Q: A tryptophan with arginines close by marks this site on a bacterial GDP-mannose pyrophosphatase. What does a minibinder need to fit there?

Target sequence: MATINHKRTLHHGRVFEFTVENVHLDNDVTIDLEIIRHPGASAVVPITEEGAVILIKQYRHAVANYIWEIPAGTFDGKEDPLACARRELIEETGFAARRWQRLGAVTPVPGYSDERIHLFMARDLTPAKQRLDHDEILQVHTIAFDQVMEMIFDGQIEDAKTIAGILLAMKRRDS

Starting binder: SPSAADAEFNAEMARSYLNVLRRLIEDPDSDPEEIREIFEELEDYAEEYPGPEVDEALRQARALYEEWRAR

Predicted starting complex, target first:
């Protein structure tokens, strides 16, 4: 595997670090790579008793638009992925869940980040208190599962973790 | 019987419950109701998705929970 010869952090962000890493690859190439080092994240596909999905429509400055997403967030310190999933579901949607299943994990942008998003399905939803951060702008929507699938196939949903989570949840739902 | 992939996901989930429970019990500021809820969710999970690694996680969680309750 590759060896890191040296690493320089260019910016310590609130969420991630931006680094330049000089690496020696297994094909004998030595190169500087620009890397975002990320603490990890969890995302949740919340399913209502009726089989609908709770999605958020969240403003994302990086794409200058509102996009459809499953609830998700970055770990607080050394947070367990399930603890993060449980917390973020409540904070972003105002629902808690009592029944959880693991769906897997994704690497959304391995070309320049080590971010890993742990995916969960959540059922048996109960009301809780939404608690958005001051800088979060989002709307909570409950959408029939088949309509969410149509939104994926017609391109209304473009967020990679959301597409992956919904498709994985569809497989598990039918088990 | 679950598939091999399902068994691994079930085991990882049970271990996550155990890890969350352990951290809550070790934190003196934890809400006792949350500790009880996490343990009960793992009990329900193990009933729905039994398996050797899930059952082991539940055994460990039960030992922690009962010790905590006795304090």
């Amino acid at each position: 595997m590759a060896t890191i010869n040296h690493k320089r952090t260019l910016h310590h962000g609130r969420v991630f670090e931006f680094t330049v890493e000089n690496v020696h690859l297994d094909n004998d190439v030595t190169i500087d790579l620009e890397i975002i080092r990320h603490p990890g994240a969890s995302a949740v596909v919340p399913i209502t008793e009726e089989g609908a999905v709770i999605l958020i429509k969240q403003y994302r400055h990086a794409v200058a638009n509102y996009i459809w997403e499953i609830p998700a967030g970055t770990f607080d310190g050394k947070e367990d992925p399930l603890a993060c999933a449980r917390r973020e579901l409540i904070e972003e949607t105002g629902f808690a869940a009592r029944r959880w299943q693991r769906l897997g994990a994704v690497t959304p942008v391995p070309g320049y980040s080590d971010e890993r998003i742990h995916l969960f399905m959540a059922r048996d939803l109960t009301p809780a208190k939404q608690r958005l951060d001051h800088d979060e702008i989002l709307q909570v929507h409950t959408i029939a599962f088949d309509q969410v699938m149509e939104m994926i196939f017609d391109g209304q949903i473009e967020d990679a973790k959301t597409i992956a989570g919904i498709l994985l949840a569809m497989k598990r739902r039918d088990s | 019987s679950p598939s091999a992939a399902d068994a691994e996901f079930n085991a990882e989930m049970a271990r996550s419950y155990l890890n969350v429970l352990r951290r809550l019990i070790e934190d003196p500021d934890s809400d006792p109701e949350e500790i009880r809820e996490i343990f009960e969710e793992l009990e329900d999970y193990a009933e729905e998705y039994p398996g050797p690694e899930v059952d082991e996680a539940l055994r460990q969680a039960r030992a922690l929970y009962e010790e905590w309750r006795a304090r």

A: All structures and binding outcomes here are model predictions, not measurements. The binder's first helix sets Met13 against that tryptophan, target Trp100, and its neighbours, while the second helix offers glutamates to target Arg86 and Arg99. Each trial mutates the best binder so far, called the reference.

Q: Binder Glu41, in helix 2, forms a salt bridge with target Arg86 and rests against Arg98. Would Glu41Gln be preferred over the reference?

A: No, the reference is predicted to bind far better. Gln41 hydrogen-bonds to target Arg86 but loses the Arg98 contact. Glutamine is nearly the same size, so the missing charge is the likely cause.

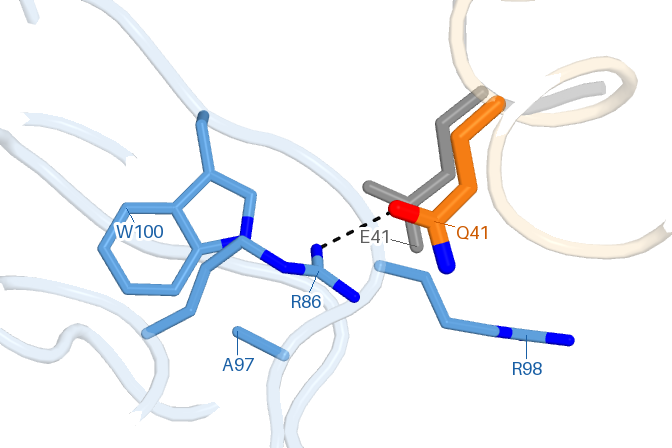
Glu41Gln, with the old side chain gray, the new one orange, and target Arg86, Ala97, Arg98 and Trp100 blue. Dashes in these pictures mark polar contacts in a single prediction; the text follows the consensus of the predictions, so the two can differ.

Q: Phe9, in helix 1, touches target Leu103, Gly104 and Arg172; binder loop residue Tyr49 hydrogen-bonds to target Gln101. Might Phe9Asn with Tyr49Phe bind more poorly?

A: No, it should bind better, and it becomes the reference. Asn9 lies against target Arg102, Phe49 still touches target Gln101, and binder Ser16 and Asn19 gain hydrogen bonds to target Asp80. Helix 1 may sit more favorably, though neither mutation can be credited alone.

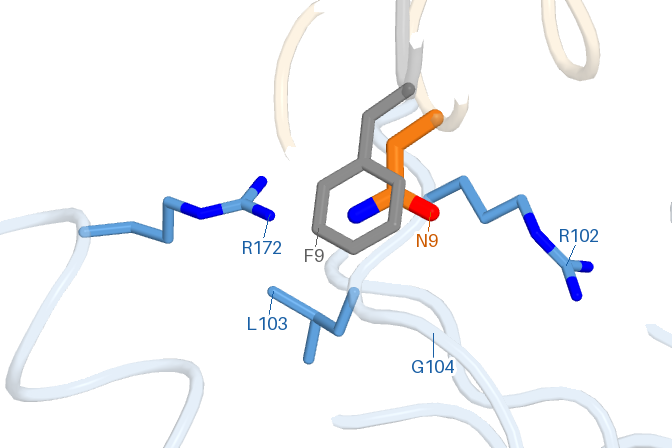
Phe9Asn beside target Arg102, Leu103, Gly104 and Arg172.

Q: Asn19 has that bond to target Asp80, and Glu48, in helix 2, pairs with target Arg99. Is Asn19Val with Glu48Lys better, worse or a tie?

A: A predicted tie. Val19 rests on target Asp80, while Lys48 touches target Ser175 and sits near positively charged Arg99. The contacts don't explain why losing two polar interactions costs so little.

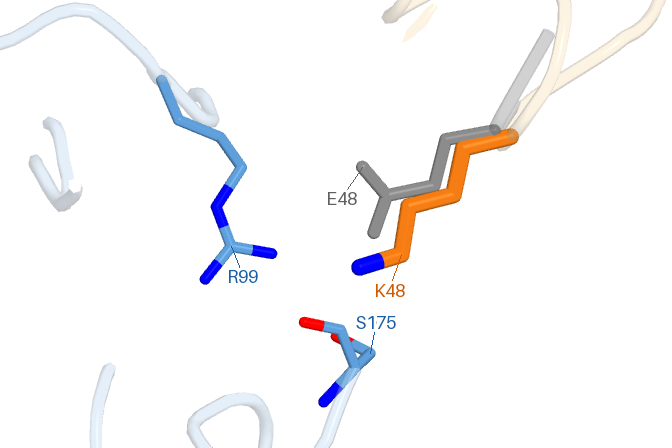
Glu48Lys with target Arg99 and Ser175.

Q: Tyr17, in helix 1, leans on target Leu82. Would Tyr17Ala, with Glu48Lys again replacing the partner of target Arg99, compromise the binder's hold?

A: Yes, a weaker hold is expected. Ala17 hardly reaches target Leu82, and Lys48 only grazes target Ser175. Binder Asn9 and Glu41 gain hydrogen bonds to the target backbone and binder Val20 reaches target Leu82, but Glu41 leaves target Arg98. Since Glu48Lys is tolerated in the previous trial, losing the tyrosine's packing is the likelier cause.

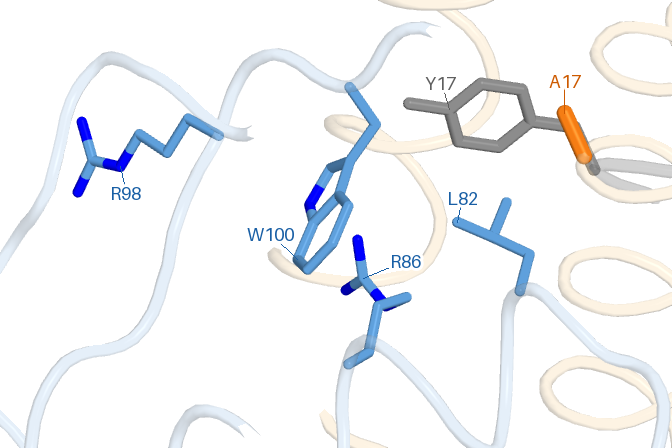
Tyr17Ala with target Leu82, Arg86, Arg98 and Trp100.

Q: Asn9 touches target Arg102, binder Arg23 skims target Lys78, and binder Ile38 and Glu41 meet target Arg86. Do Asn9His, Arg23Tyr, Ile38Pro and Glu41Val together improve affinity?

A: No, predicted affinity is far poorer. The binder sits differently, with His9 at target Gln139 and Val140, Tyr23 at target Glu49 and Glu50, and Pro38 and Val41 at target Pro127. Removing the acid and putting proline within helix 2 plausibly undermine the original fit.

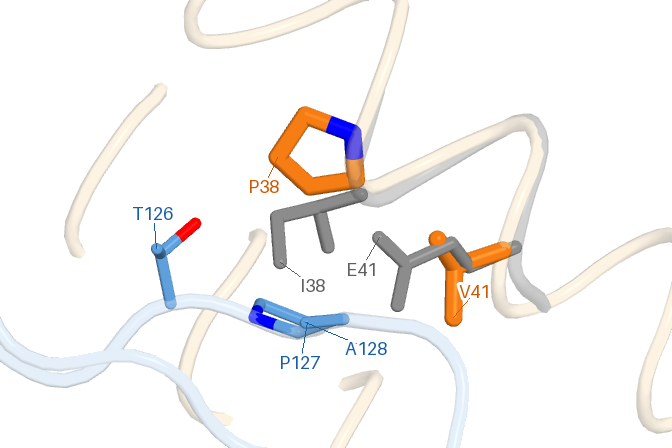
Glu41Val and Ile38Pro, with the binders superimposed, near target Thr126, Pro127 and Ala128.

Q: Val20, in helix 1, contacts target Ala83. Is binding up, down or flat after Val20Ile?

A: Up, in the prediction, and this becomes the reference. Ile20 reaches both target Leu82 and Ala83, and binder Asn9 gains a hydrogen bond to target Arg102. The extra carbon probably covers this hydrophobic patch more fully.

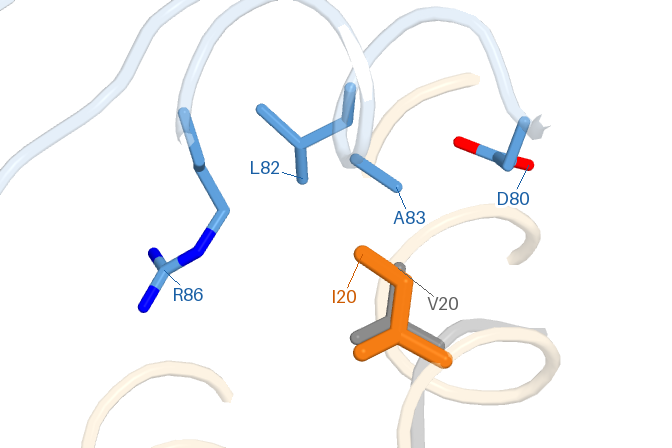
Val20Ile with target Asp80, Leu82, Ala83 and Arg86.

Q: Ala63, in helix 3, has no lasting target contact. Would Ala63Val be preferred?

A: No, neither is predicted to bind better. Valine also stays clear of the target, which probably explains the tie.

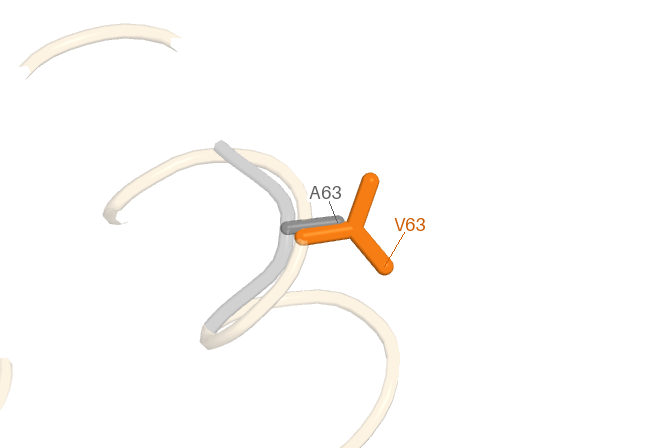
Ala63Val, with no target residue near enough to draw.

Q: Tyr45, in helix 2, brushes target Trp100, and binder Phe49 rests on target Gln101. Might Tyr45Phe with Phe49Met bind more poorly?

A: No, binding should be similar. Both new side chains only graze those same partners, suggesting that neither the hydroxyl at 45 nor the ring at 49 is essential.

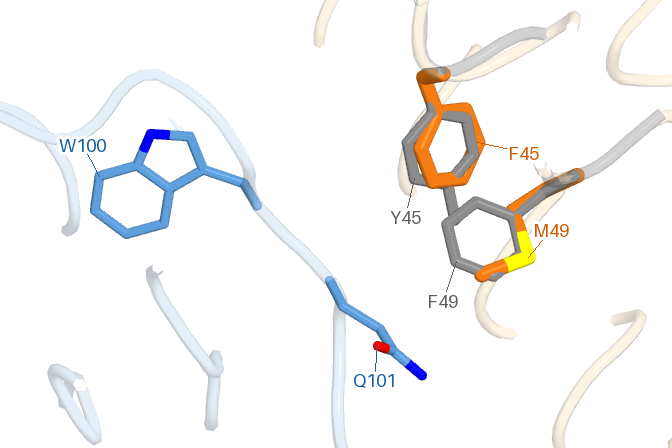
Phe49Met and Tyr45Phe with target Trp100 and Gln101.

Q: Glu37, in helix 2, lacks a consistent target partner. Better, worse or tie for Glu37Asp?

A: A computed tie. The shorter acid keeps the charge and likewise finds no partner.

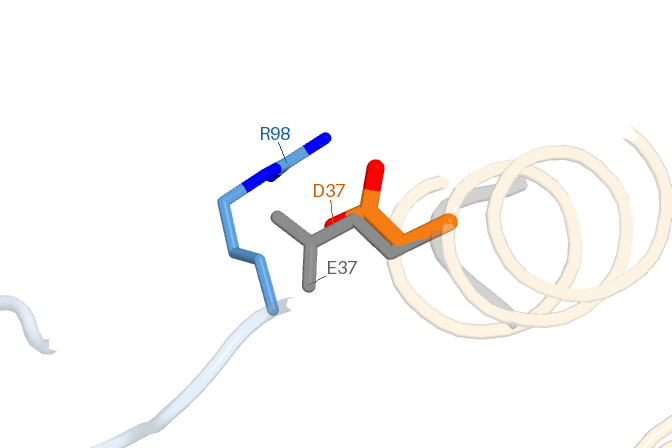
Glu37Asp near target Arg98.

Q: Asn9 hydrogen-bonds to target Arg102, while binder Tyr17 and Ile20 cover target Leu82. Would Asn9Asp, Tyr17Leu and Ile20Glu, plus the peripheral Glu37Asp, compromise the hold?

A: Yes, severely, by prediction. The variant cannot be placed reliably, so its contacts are unknown. Putting charged Glu20 on a hydrophobic patch is one plausible cause among several.

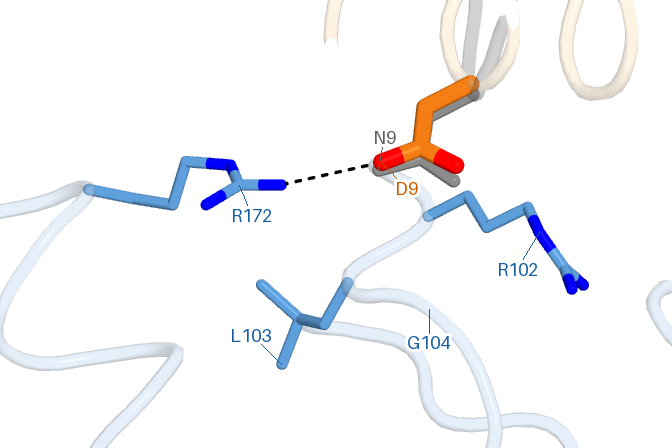
Asn9Asp with target Arg102, Leu103, Gly104 and Arg172.

Q: Does Glu37Arg, reversing the charge of that unpartnered residue, give better affinity?

A: No, modelled affinity is about equal. Arg37 lies against target Arg98, where added contact may offset repulsion between like charges.

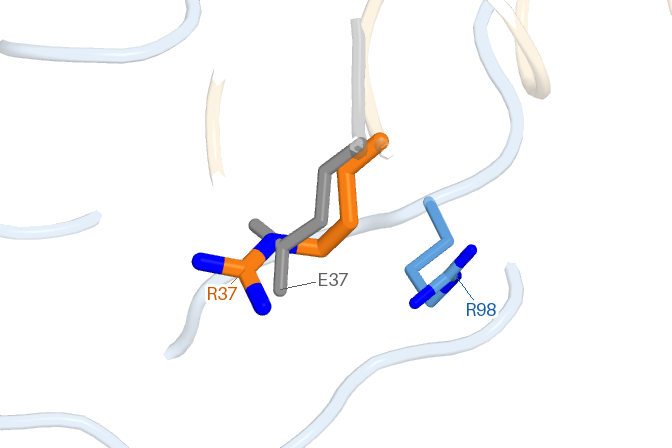
Glu37Arg near target Arg98.

Q: Glu48 still bridges to target Arg99. Up, down or flat after Glu48Asp?

A: Flat, as computed. Asp48 scarcely reaches target Arg99, again suggesting that this salt bridge is dispensable.

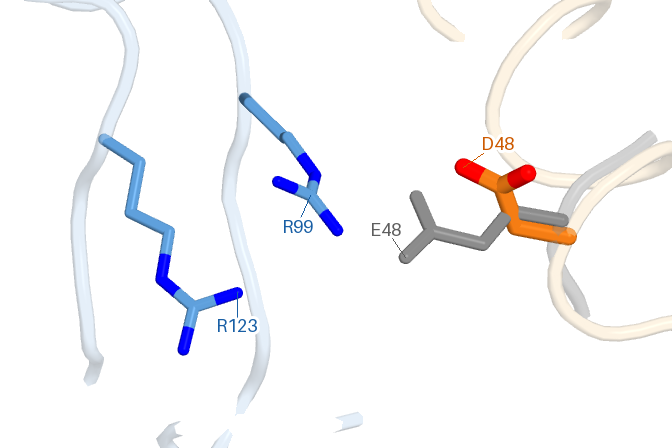
Glu48Asp with target Arg99 and Arg123.

Q: Binder Tyr17, Glu41, Glu48 and Phe49 meet target Leu82, Arg86, Arg99 and Gln101, respectively. Would a variant with Tyr17Ser, Glu41Lys, Glu48Pro and Phe49Tyr be preferred?

A: No, the reference is expected to bind far better. No dependable arrangement emerges for the variant. Lysine facing arginines, lost aromatic packing and a helix-disrupting proline could all contribute.

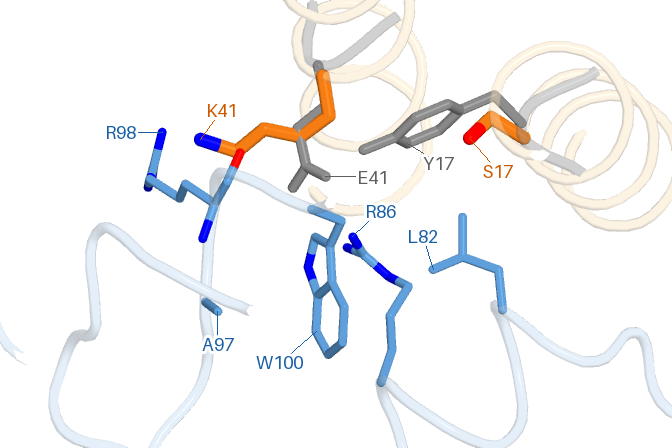
Glu41Lys and Tyr17Ser, overlaid on the reference, with target Leu82, Arg86, Ala97, Arg98 and Trp100.

Q: Ile38 now only skims target Arg86. Might Ile38Leu bind more poorly?

A: No, similar binding is expected. Leucine makes the same marginal contact, so the branching probably matters little.

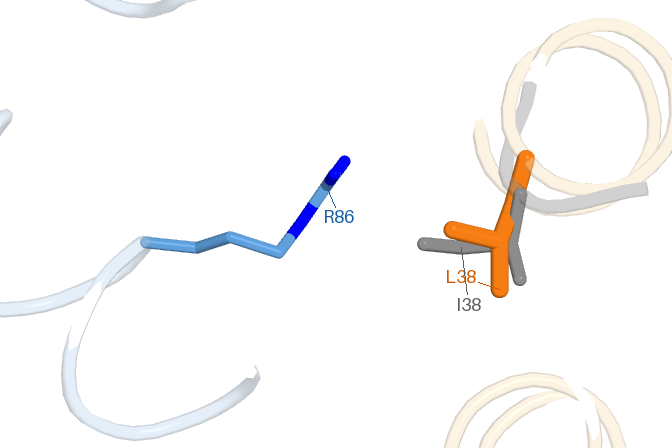
Ile38Leu beside target Arg86.

Q: Asp6, in helix 1, forms a salt bridge with target Arg172, and binder Phe49 touches target Gln101. Is Asp6Gly with Phe49Leu better, worse or a tie?

A: Worse, by prediction. Neither new residue keeps a target contact. Because methionine is tolerated at 49, suspicion falls on the lost bridge or on glycine loosening the helix, though the mutations aren't separated.

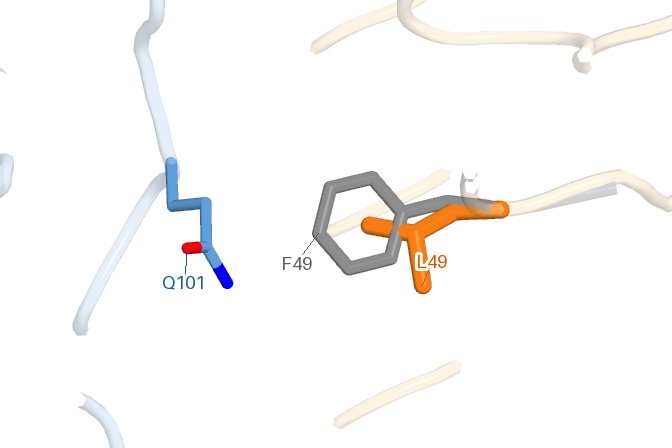
Phe49Leu near target Gln101.

Q: Met13 nestles among target Leu82, Trp100, Gln101, Arg102 and Phe120, and binder Glu41 pairs with target Arg86. Would Met13Leu with Glu41Asp compromise the hold?

A: Unlikely; the modelled hold stays about the same. Leu13 touches the same residues, and Asp41 bridges to target Arg98 instead. Keeping a hydrophobic side chain and an acid in these places appears sufficient.

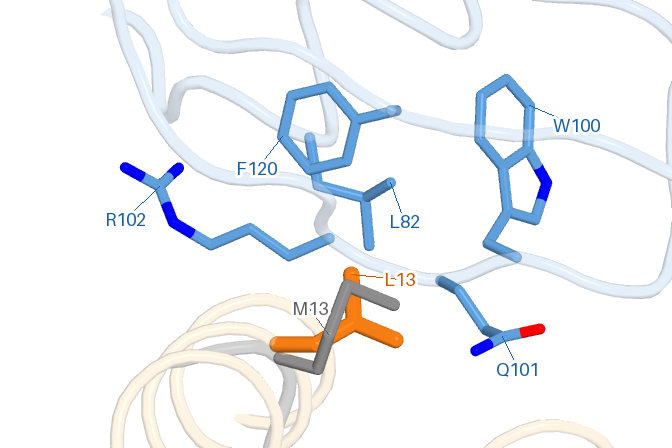
Met13Leu among target Leu82, Trp100, Gln101, Arg102 and Phe120.

Q: Binder Ala14 in helix 1 and Glu37 and Leu42 in helix 2 have no lasting target contacts, while Phe49 rests on target Gln101. Do Ala14Gly, Glu37Asp, Leu42Phe and Phe49Asn give better affinity?

A: Yes, predicted affinity is better, and all four carry forward. Asn49 just brushes target Gln101 and the others still lack target partners, so the contacts don't explain the gain.

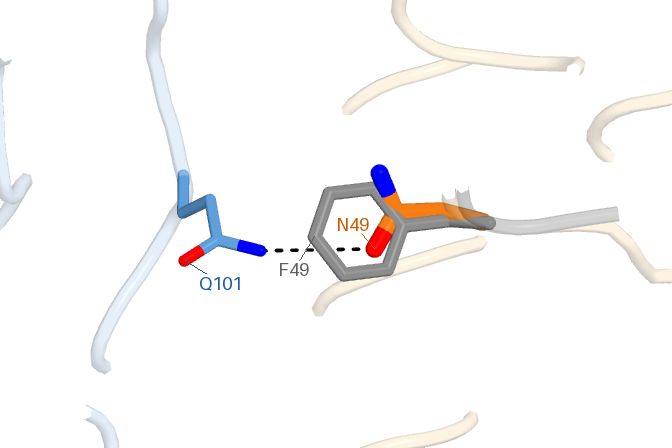
Phe49Asn near target Gln101.

Q: Which design is best overall?

A: That one, predicted to bind far better than the start, with a confidently modelled interface. It carries Phe9Asn, Ala14Gly, Val20Ile, Glu37Asp, Leu42Phe and Tyr49Asn.

Final sequence: SPSAADAENNAEMGRSYLNILRRLIEDPDSDPEEIRDIFEEFEDYAEENPGPEVDEALRQARALYEEWRAR

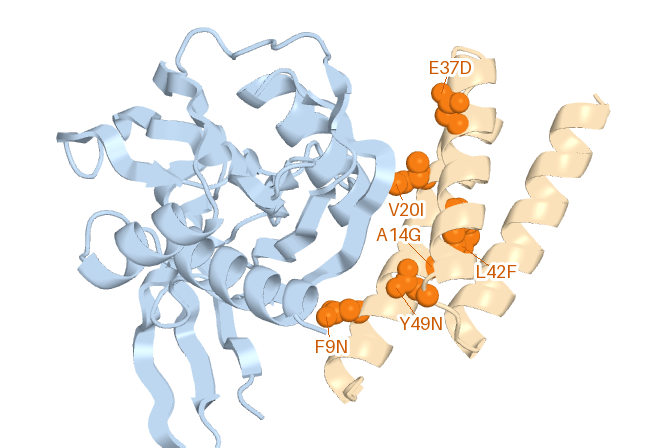
The final complex, with the target pale blue, the binder pale orange and side chains that differ from the start as orange spheres.

Q: What does this target want from a binder?

A: The predictions favor a hydrophobic stripe along helix 1: methionine or leucine at 13 against target Trp100 and Phe120, tyrosine at 17 on target Leu82, and isoleucine at 20 across target Leu82 and Ala83. Polar contacts flank it, with binder Asp6 at target Arg172, Asn9 at target Arg102, and binder Ser16 and Asn19 at target Asp80, although their individual worth is not isolated.

On helix 2, they favor an acid at 41, facing target Arg86 and Arg98. Binder positions 37, 48 and 49 are more forgiving. The clearest thing to avoid is neutralizing position 41. Combined mutations also argue against a small residue at 17, an acid at 20, glycine at 6 and proline in helix 2.